# Designing an antibody Fv against a FeoA-like domain

The surface this antibody covers has two chemical characters. One part, formed by the target's N-terminus, a short helix and the loop after it, is largely nonpolar. The other is rich in lysine and arginine, drawn partly from the C-terminal end. The target is a ferrous iron transporter FeoA-like domain-containing protein from Bacillota. Every structure and outcome here is a computed prediction, and none rests on a binding measurement.

Target sequence: MLSLVMAPLNVNYKILRIKSLGDSNVTESHLASLGFVKDAAIKVVNENDGNLIVSIKDSRVAIGKDIAKKY

Starting Fv: VH: EVQLEQSGAELMKPGASVKISCKATGYTSSYDLMEWIKQRPGHSLEWIGEIDTSDGDTYYNEKVKGKVTFTADASSNTAYMQLSSLTSEDSAVYYCARAGKYNVYWGQGTTLTVSS VL: DIELTQSPATLSVTPGDSVSLSCRASQSVEVPLHWYQQKSHESPRLLIKYASTRASGIPSRFSGSGSGTDFTLSINSVETEDFGVYFCQQNWSETVTFGGGTKLDIK

Structure prediction before any mutation:
Amino acid sequence: MLSLVMAPLNVNYKILRIKSLGDSNVTESHLASLGFVKDAAIKVVNENDGNLIVSIKDSRVAIGKDIAKKY
Amino acid sequence: EVQLEQSGAELMKPGASVKISCKATGYTSSYDLMEWIKQRPGHSLEWIGEIDTSDGDTYYNEKVKGKVTFTADASSNTAYMQLSSLTSEDSAVYYCARAGKYNVYWGQGTTLTVSS
Amino acid sequence: DIELTQSPATLSVTPGDSVSLSCRASQSVEVPLHWYQQKSHESPRLLIKYASTRASGIPSRFSGSGSGTDFTLSINSVETEDFGVYFCQQNWSETVTFGGGTKLDIK
């Protein structure tokens, strides 16, 4: 109900589902290789106009706003 | 900023189907999910599910499997919830809701009465 | 499903009193625990998101605390406009659930 873009900074969330992002699996595989998988713990470290920097497994990942709003 | 306007009250007979609409206006959306919530008189809120209005993906509470169908029409910014095989247990106020960056926006509610 | 148990079911107070409303989860929900207010014949209104962050436009007399399984909504110096029903809601799981509510009545 409330999404990742609404979340306060540096608060633990859980990825509830993985969206299919199109016909190509390159973006999905890349995110998964960085730890962006169902039930993974995630924190929003920075936000700018819907674009996020998140912390996953002590790595920081940039997520564009078109992807971020799906989660 | 965001306003959700729901269709009017419905009086229905058991066994019928009904379709409730929720039109979104006055917003620049950064969030695609529309929520549907049921509230029977004197009861708590029950989450029915959600629809991603950008691609039509739907997610239902398992308890409503086979009862409810969500659809959306992007050209009119309108989401729909259809209830089938109505019984008196379906009599409730139904809300649509949408999260924005700073708040959750709710429709005014649609009262459904199922009586023989 | 994650069950949320709210207590007390009803709380009768005089304006100016300070109160605490409890929400307990059947399993850990970490931080995605939210609070709503619903006045008679109105839609719910978000008060507190993510346990402790006030939603836009919510007076500072409302505050939230807790994590895991034990959460509290506090109202410092209740005003007459605060009477109504208060619900907690979790989104730690894919299936959203709400508590049964606490009715805040005038004494």

Binder residues are marked HC (heavy chain) or LC (light chain), and unmarked residues belong to the target. Numbering runs sequentially along each chain. Each design is built on, and compared with, the baseline: the best design up to that point.

## 1. HC Glu50Tyr and LC Val96Arg

HC Glu50, in CDR-H2, forms a salt bridge with Arg17, while LC Val96, in CDR-L3, grazes Met1. With tyrosine and arginine in their places, the design underperforms in silico and is dropped.

The model finds no reliable pose, so the new contacts are unknown. Removing an acid and adding a base probably suits this lysine- and arginine-rich surface poorly, but the two effects cannot be separated.

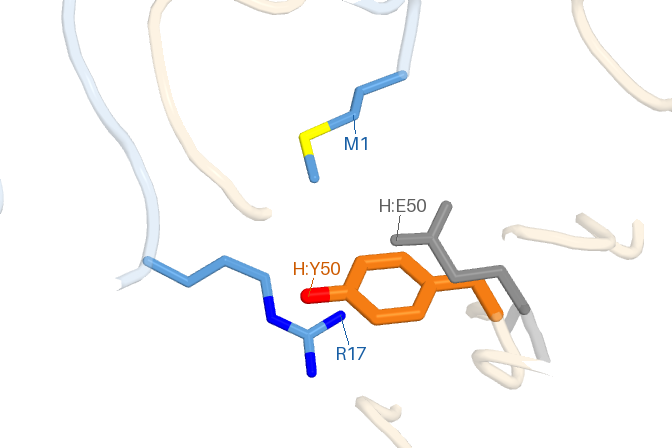
HC Glu50Tyr near Met1 and Arg17, with the old side chain in gray, the new one in orange and target residues in blue. Dashes in these pictures mark polar contacts in a single prediction; the text goes by what most predictions agree on, which may be fewer bonds.

## 2. LC Trp92Tyr

LC Trp92, in CDR-L3, lies against Tyr13 and Lys14, and its backbone hydrogen-bonds to Lys14. The tyrosine variant ranks about level with the baseline, so tryptophan stays.

The smaller ring loses Tyr13 but keeps both interactions with Lys14. That suggests either aromatic residue can do the useful work here.

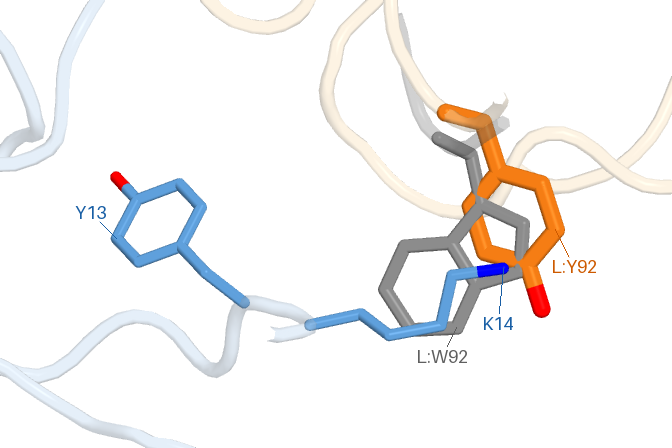
LC Trp92Tyr beside Tyr13 and Lys14.

## 3. LC Tyr50Arg and LC Ser93His

LC Tyr50, in CDR-L2, rests against Leu2, Ala7, Pro8 and Tyr13 and hydrogen-bonds to the Ser3 backbone. LC Ser93, in CDR-L3, only brushes Leu16. Changing them to arginine and histidine makes the design far less likely to bind, by the model, and it is discarded.

No trustworthy pose emerges. A charged, flexible side chain seems a poor substitute for a ring on this nonpolar patch, although the histidine may also contribute.

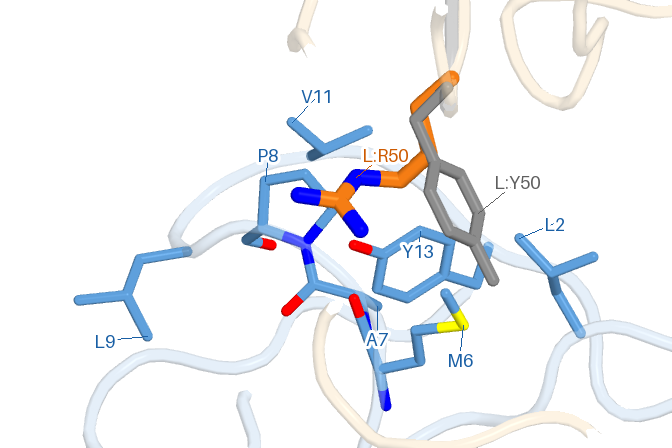
LC Tyr50Arg, laid onto the earlier design's pose, near Leu2, Ala7, Pro8 and Tyr13.

## 4. LC Glu94Leu

LC Glu94, in CDR-L3, touches Leu16 and forms salt bridges with Arg17 and Lys38. Leucine here ranks worse, and the baseline is unchanged.

The complex cannot be modelled with confidence. Leucine might suit Leu16, but it offers nothing to the neighboring positive charges, which probably matter more.

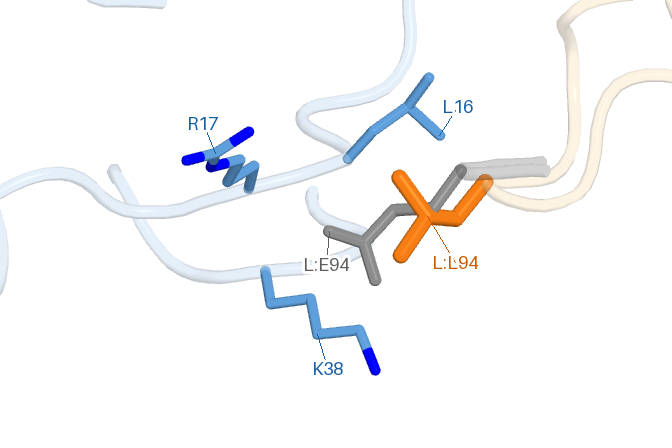
LC Glu94Leu with Leu16, Arg17 and Lys38.

## 5. LC Val31His

LC Val31, in CDR-L1, sits against Val11. Swapping it for histidine leaves the design about as likely to bind, by the model, and valine is retained.

Histidine keeps the Val11 contact, suggesting room for a larger, more polar group. Elsewhere, the LC Tyr50 contact with Leu2 and the LC Glu94 bridge to Arg17 disappear at no evident net cost.

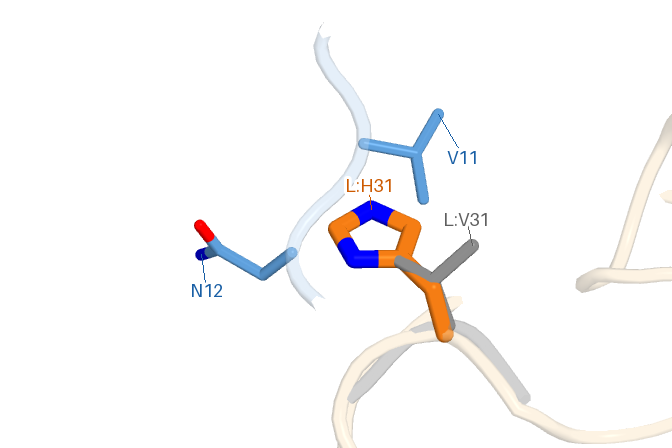
LC Val31His next to Val11 and Asn12.

## 6. HC Val104Ile

HC Val104, in CDR-H3, contacts Leu2, and isoleucine lengthens it by one carbon. This design outperforms the baseline in silico and replaces it.

The isoleucine reaches Met1, as does the framework residue LC Phe98, and HC Asp32 gains a backbone-to-backbone hydrogen bond with Lys69. LC Tyr50 lets go of Leu2 and Ser3, and LC Asn91 no longer lies against Met1, though it still bonds to that residue's backbone. A slightly larger aliphatic group plausibly fits the nonpolar N-terminus more snugly.

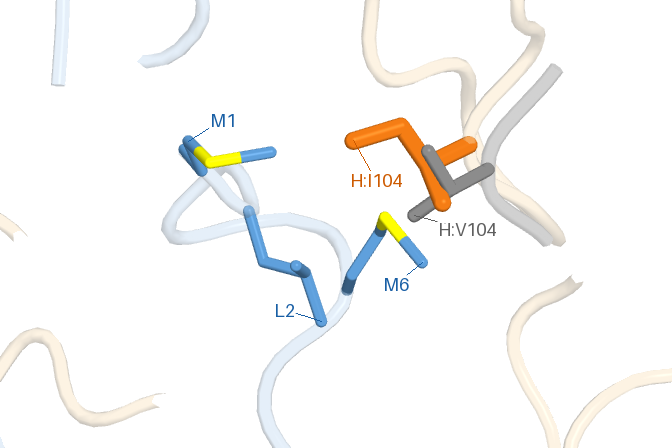
HC Val104Ile among Met1, Leu2 and Met6.

## 7. HC Asp57Ser

HC Asp57 is one of the CDR-H2 aspartates paired with Lys19. With serine there, the design ranks worse and is set aside.

Serine makes no lasting contact with the target. LC Tyr50 regains Leu2, but HC Asp32 loses its backbone bond to Lys69. The neighboring aspartates apparently do not make this negative charge redundant.

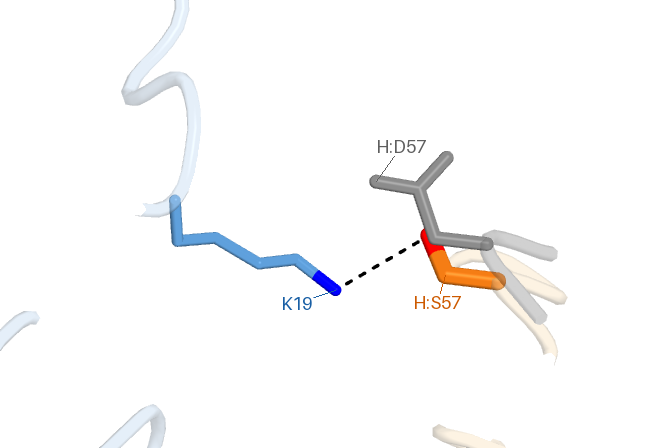
HC Asp57Ser and the target's Lys19.

## 8. LC Asn91Gly

LC Asn91, in CDR-L3, hydrogen-bonds to the Met1 backbone. Reduced to glycine, it gives a design that underperforms in silico by a wide margin, so asparagine stays.

The model cannot settle on a pose. Glycine removes the side-chain amide and makes the loop more flexible, and either change could loosen the hold on the target's N-terminus.

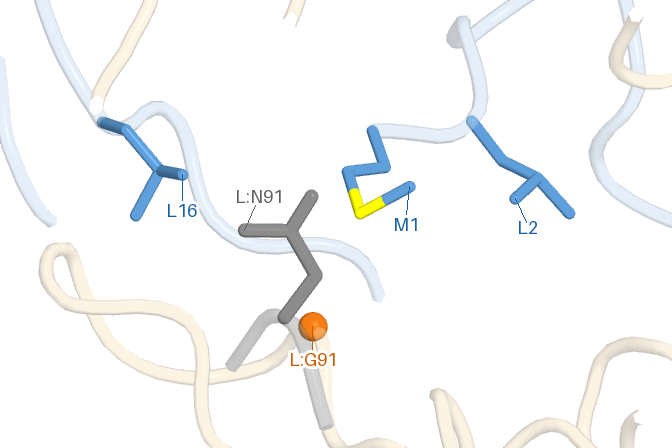
LC Asn91Gly near Met1, Leu2 and Leu16.

## 9. HC Glu50Gly and HC Gly100Asn

HC Glu50 pairs with Arg17, and HC Gly100, in CDR-H3, lightly touches Ser3 and Met6. The combination of glycine at 50 and asparagine at 100 ranks far worse and is not kept.

No dependable pose is available. As in design 1, the partner of Arg17 is gone, and here a new side chain could also crowd or reshape CDR-H3. Neither design tests the loss of the glutamate alone.

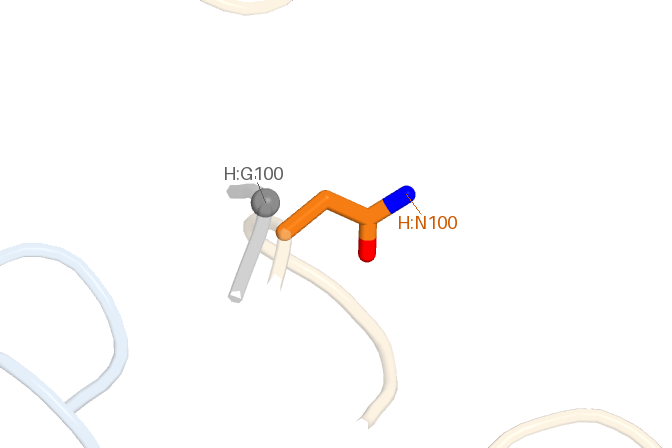
HC Gly100Asn, with no target residue near enough to be drawn.

## 10. LC Tyr50Ser

In the current baseline, LC Tyr50 covers Ala7, Pro8 and Tyr13. By the model, the serine variant is much less likely to bind, and tyrosine remains.

Its placement on the target is uncertain. Serine keeps a hydroxyl but lacks the ring, so this single mutation supports the inference from design 3 that the patch needs a broad nonpolar face.

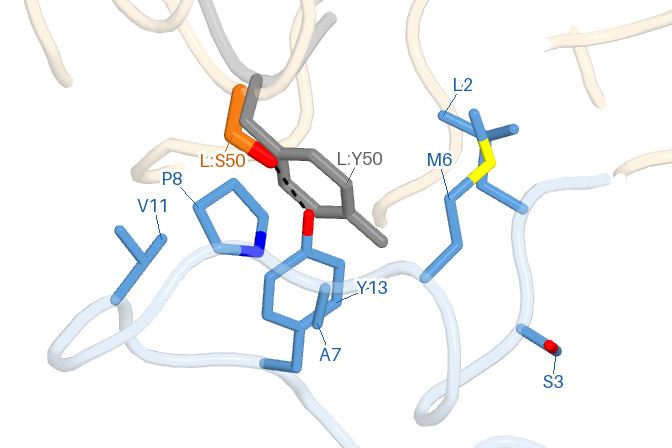
LC Tyr50Ser with Ala7, Pro8, Tyr13 and their neighbors.

## 11. HC Leu33Tyr

HC Leu33, in CDR-H1, makes only glancing contact with Arg17. Tyrosine in its place greatly outperforms the baseline in silico and is carried forward.

The ring lies against Lys70, as HC Asp32 now does too. HC Tyr31 hydrogen-bonds to the Met1 backbone, and the HC Gly100 backbone bonds to Ser3. An aromatic face suits the long hydrocarbon stem of lysine, and this added contact may help seat the surrounding loops.

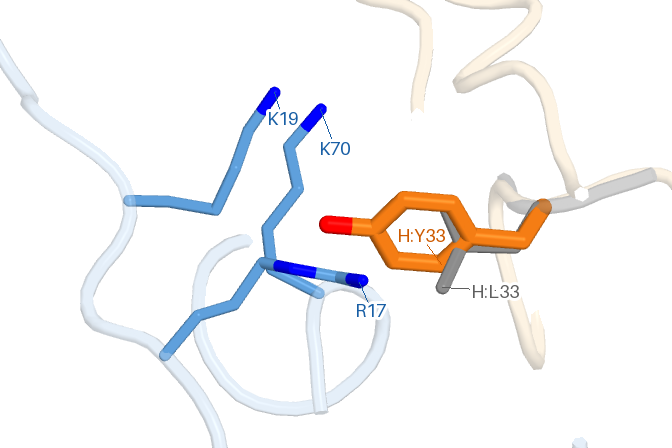
HC Leu33Tyr near Arg17, Lys19 and Lys70.

## 12. LC Pro32Gln and LC Ala55Ile

LC Pro32, in CDR-L1, skims Asn12, while LC Ala55, in CDR-L2, has no consistent target contact. With glutamine and isoleucine, the design ranks better and becomes the baseline.

Glutamine hydrogen-bonds to the backbone of Lys14, in a target strand, whereas isoleucine still makes no regular contact. Packing is lost between HC Tyr31 and Met1, HC Ala99 and Leu2, and LC Val31 and Val11. The new hydrogen bond is a plausible explanation, but neither mutation is tested alone, and isoleucine could act indirectly.

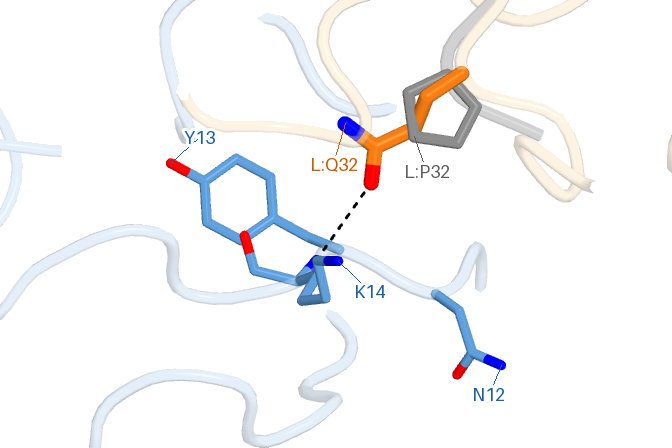
LC Pro32Gln alongside Asn12, Tyr13 and Lys14.

## 13. LC Val31Thr

LC Val31 now only grazes Val11. Threonine, similar in shape but polar, performs about the same in silico and is not adopted.

Its contact with Val11 is equally faint. HC Ile104 picks up Met1, while LC Glu94 loses its bridge to Arg17. Together with design 5, this suggests that LC position 31 is tolerant and that this particular bridge is dispensable.

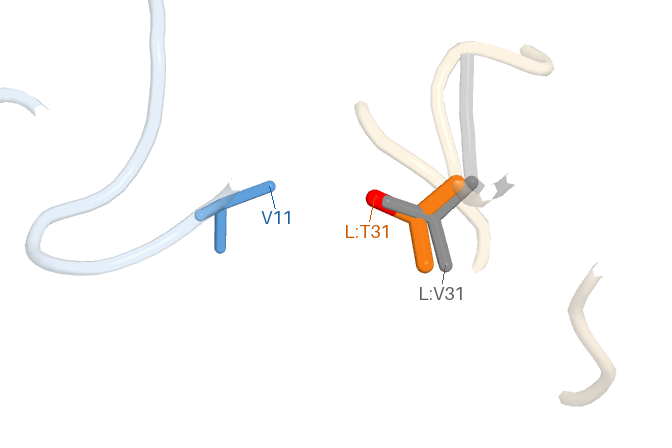
LC Val31Thr beside Val11.

## 14. HC Glu35Arg and HC Ile104Tyr

HC Glu35, in CDR-H1, touches Met1, and HC Ile104 now nestles against Leu2 and Met6. Arginine and tyrosine at these positions make binding less likely, by the model, so the baseline stands.

Both new residues touch Met1 and hydrogen-bond to its backbone. Arginine also bonds to Ser3, and tyrosine keeps Leu2 and Met6. CDR-H1 contacts shift: HC Tyr31 trades Ser3 and Tyr71 for Val5, HC Asp32 exchanges its backbone bond to Lys69 for a salt bridge, and HC Tyr33 bonds to the Lys70 backbone. These contacts do not readily explain the decline. Crowding, or a positive charge near the target's amino terminus, might be responsible.

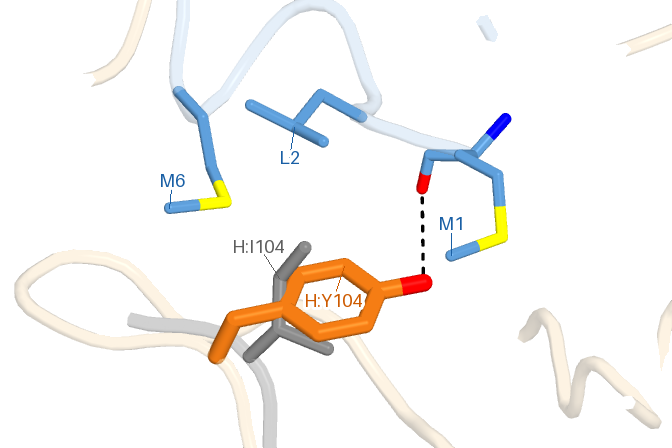
HC Ile104Tyr among Met1, Leu2 and Met6.

## 15. HC Tyr31Trp and HC Asp32Thr

In CDR-H1, HC Tyr31 hydrogen-bonds to the Met1 backbone and touches Ser3 and Tyr71. HC Asp32 lies against Lys69 and Lys70, with a backbone bond to the first and a salt bridge to the second. The tryptophan and threonine pair underperforms in silico and is not retained.

Tryptophan touches Ser3, Lys69 and Tyr71 but loses the Met1 bond, and threonine merely rests against Lys69. Elsewhere, HC Tyr33 bonds to the Lys70 backbone, HC Tyr59 bonds to Lys19 and LC Tyr50 regains Leu2, while LC Glu94 releases Arg17. The polar interactions lost at the mutated positions probably outweigh the gains, though each mutation's share is unknown.

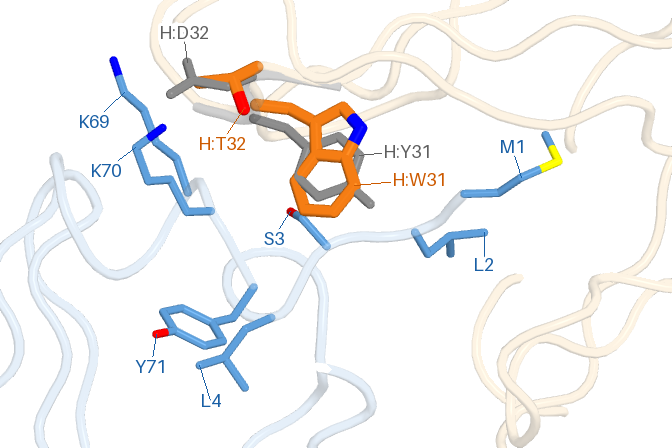
HC Tyr31Trp and HC Asp32Thr near Met1, Ser3, Lys69, Lys70 and Tyr71.

## The resulting Fv

Design 12 is the best overall. It carries HC Leu33Tyr, HC Val104Ile, LC Pro32Gln and LC Ala55Ile, ranks far better than the starting Fv, and has a confidently predicted interface.

Final sequence: VH: EVQLEQSGAELMKPGASVKISCKATGYTSSYDYMEWIKQRPGHSLEWIGEIDTSDGDTYYNEKVKGKVTFTADASSNTAYMQLSSLTSEDSAVYYCARAGKYNIYWGQGTTLTVSS VL: DIELTQSPATLSVTPGDSVSLSCRASQSVEVQLHWYQQKSHESPRLLIKYASTRISGIPSRFSGSGSGTDFTLSINSVETEDFGVYFCQQNWSETVTFGGGTKLDIK

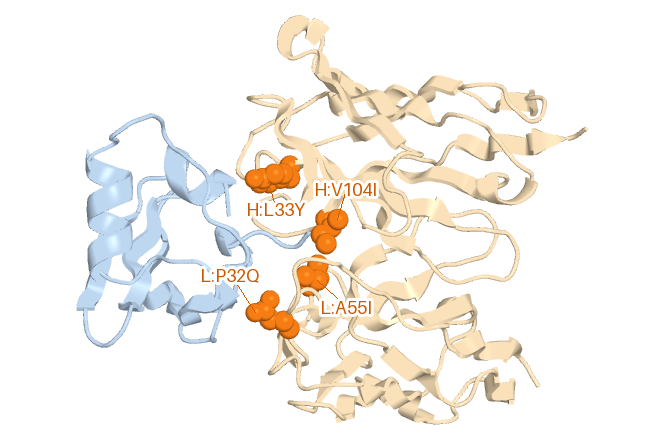
The whole final complex, with the target in pale blue, the binder in pale orange and side chains that differ from the start as orange spheres.

## What this target wants from a binder

Around the N-terminus and the nonpolar patch, the predictions favor close packing supported by hydrogen bonds. That means isoleucine at HC 104 near Met1, Leu2 and Met6, tyrosine at LC 50 over Ala7 and Pro8, and asparagine at LC 91.

On the basic surface, they favor acids at HC 57 for Lys19 and LC 94 for Lys38 and Arg17, with tyrosine at HC 33 against Lys70. Paired mutations give weaker support for keeping acids at HC 32, 35 and 50, tyrosine at HC 31 and glycine at HC 100, and for introducing glutamine at LC 32. LC 92 accepts tryptophan or tyrosine, and LC 31 tolerates valine, histidine or threonine.

The predictions argue against neutralizing the acids that face the target or stripping the side chains from LC 50 and LC 91. Arginine near the N-terminus also looks risky, although it is only tested alongside other mutations.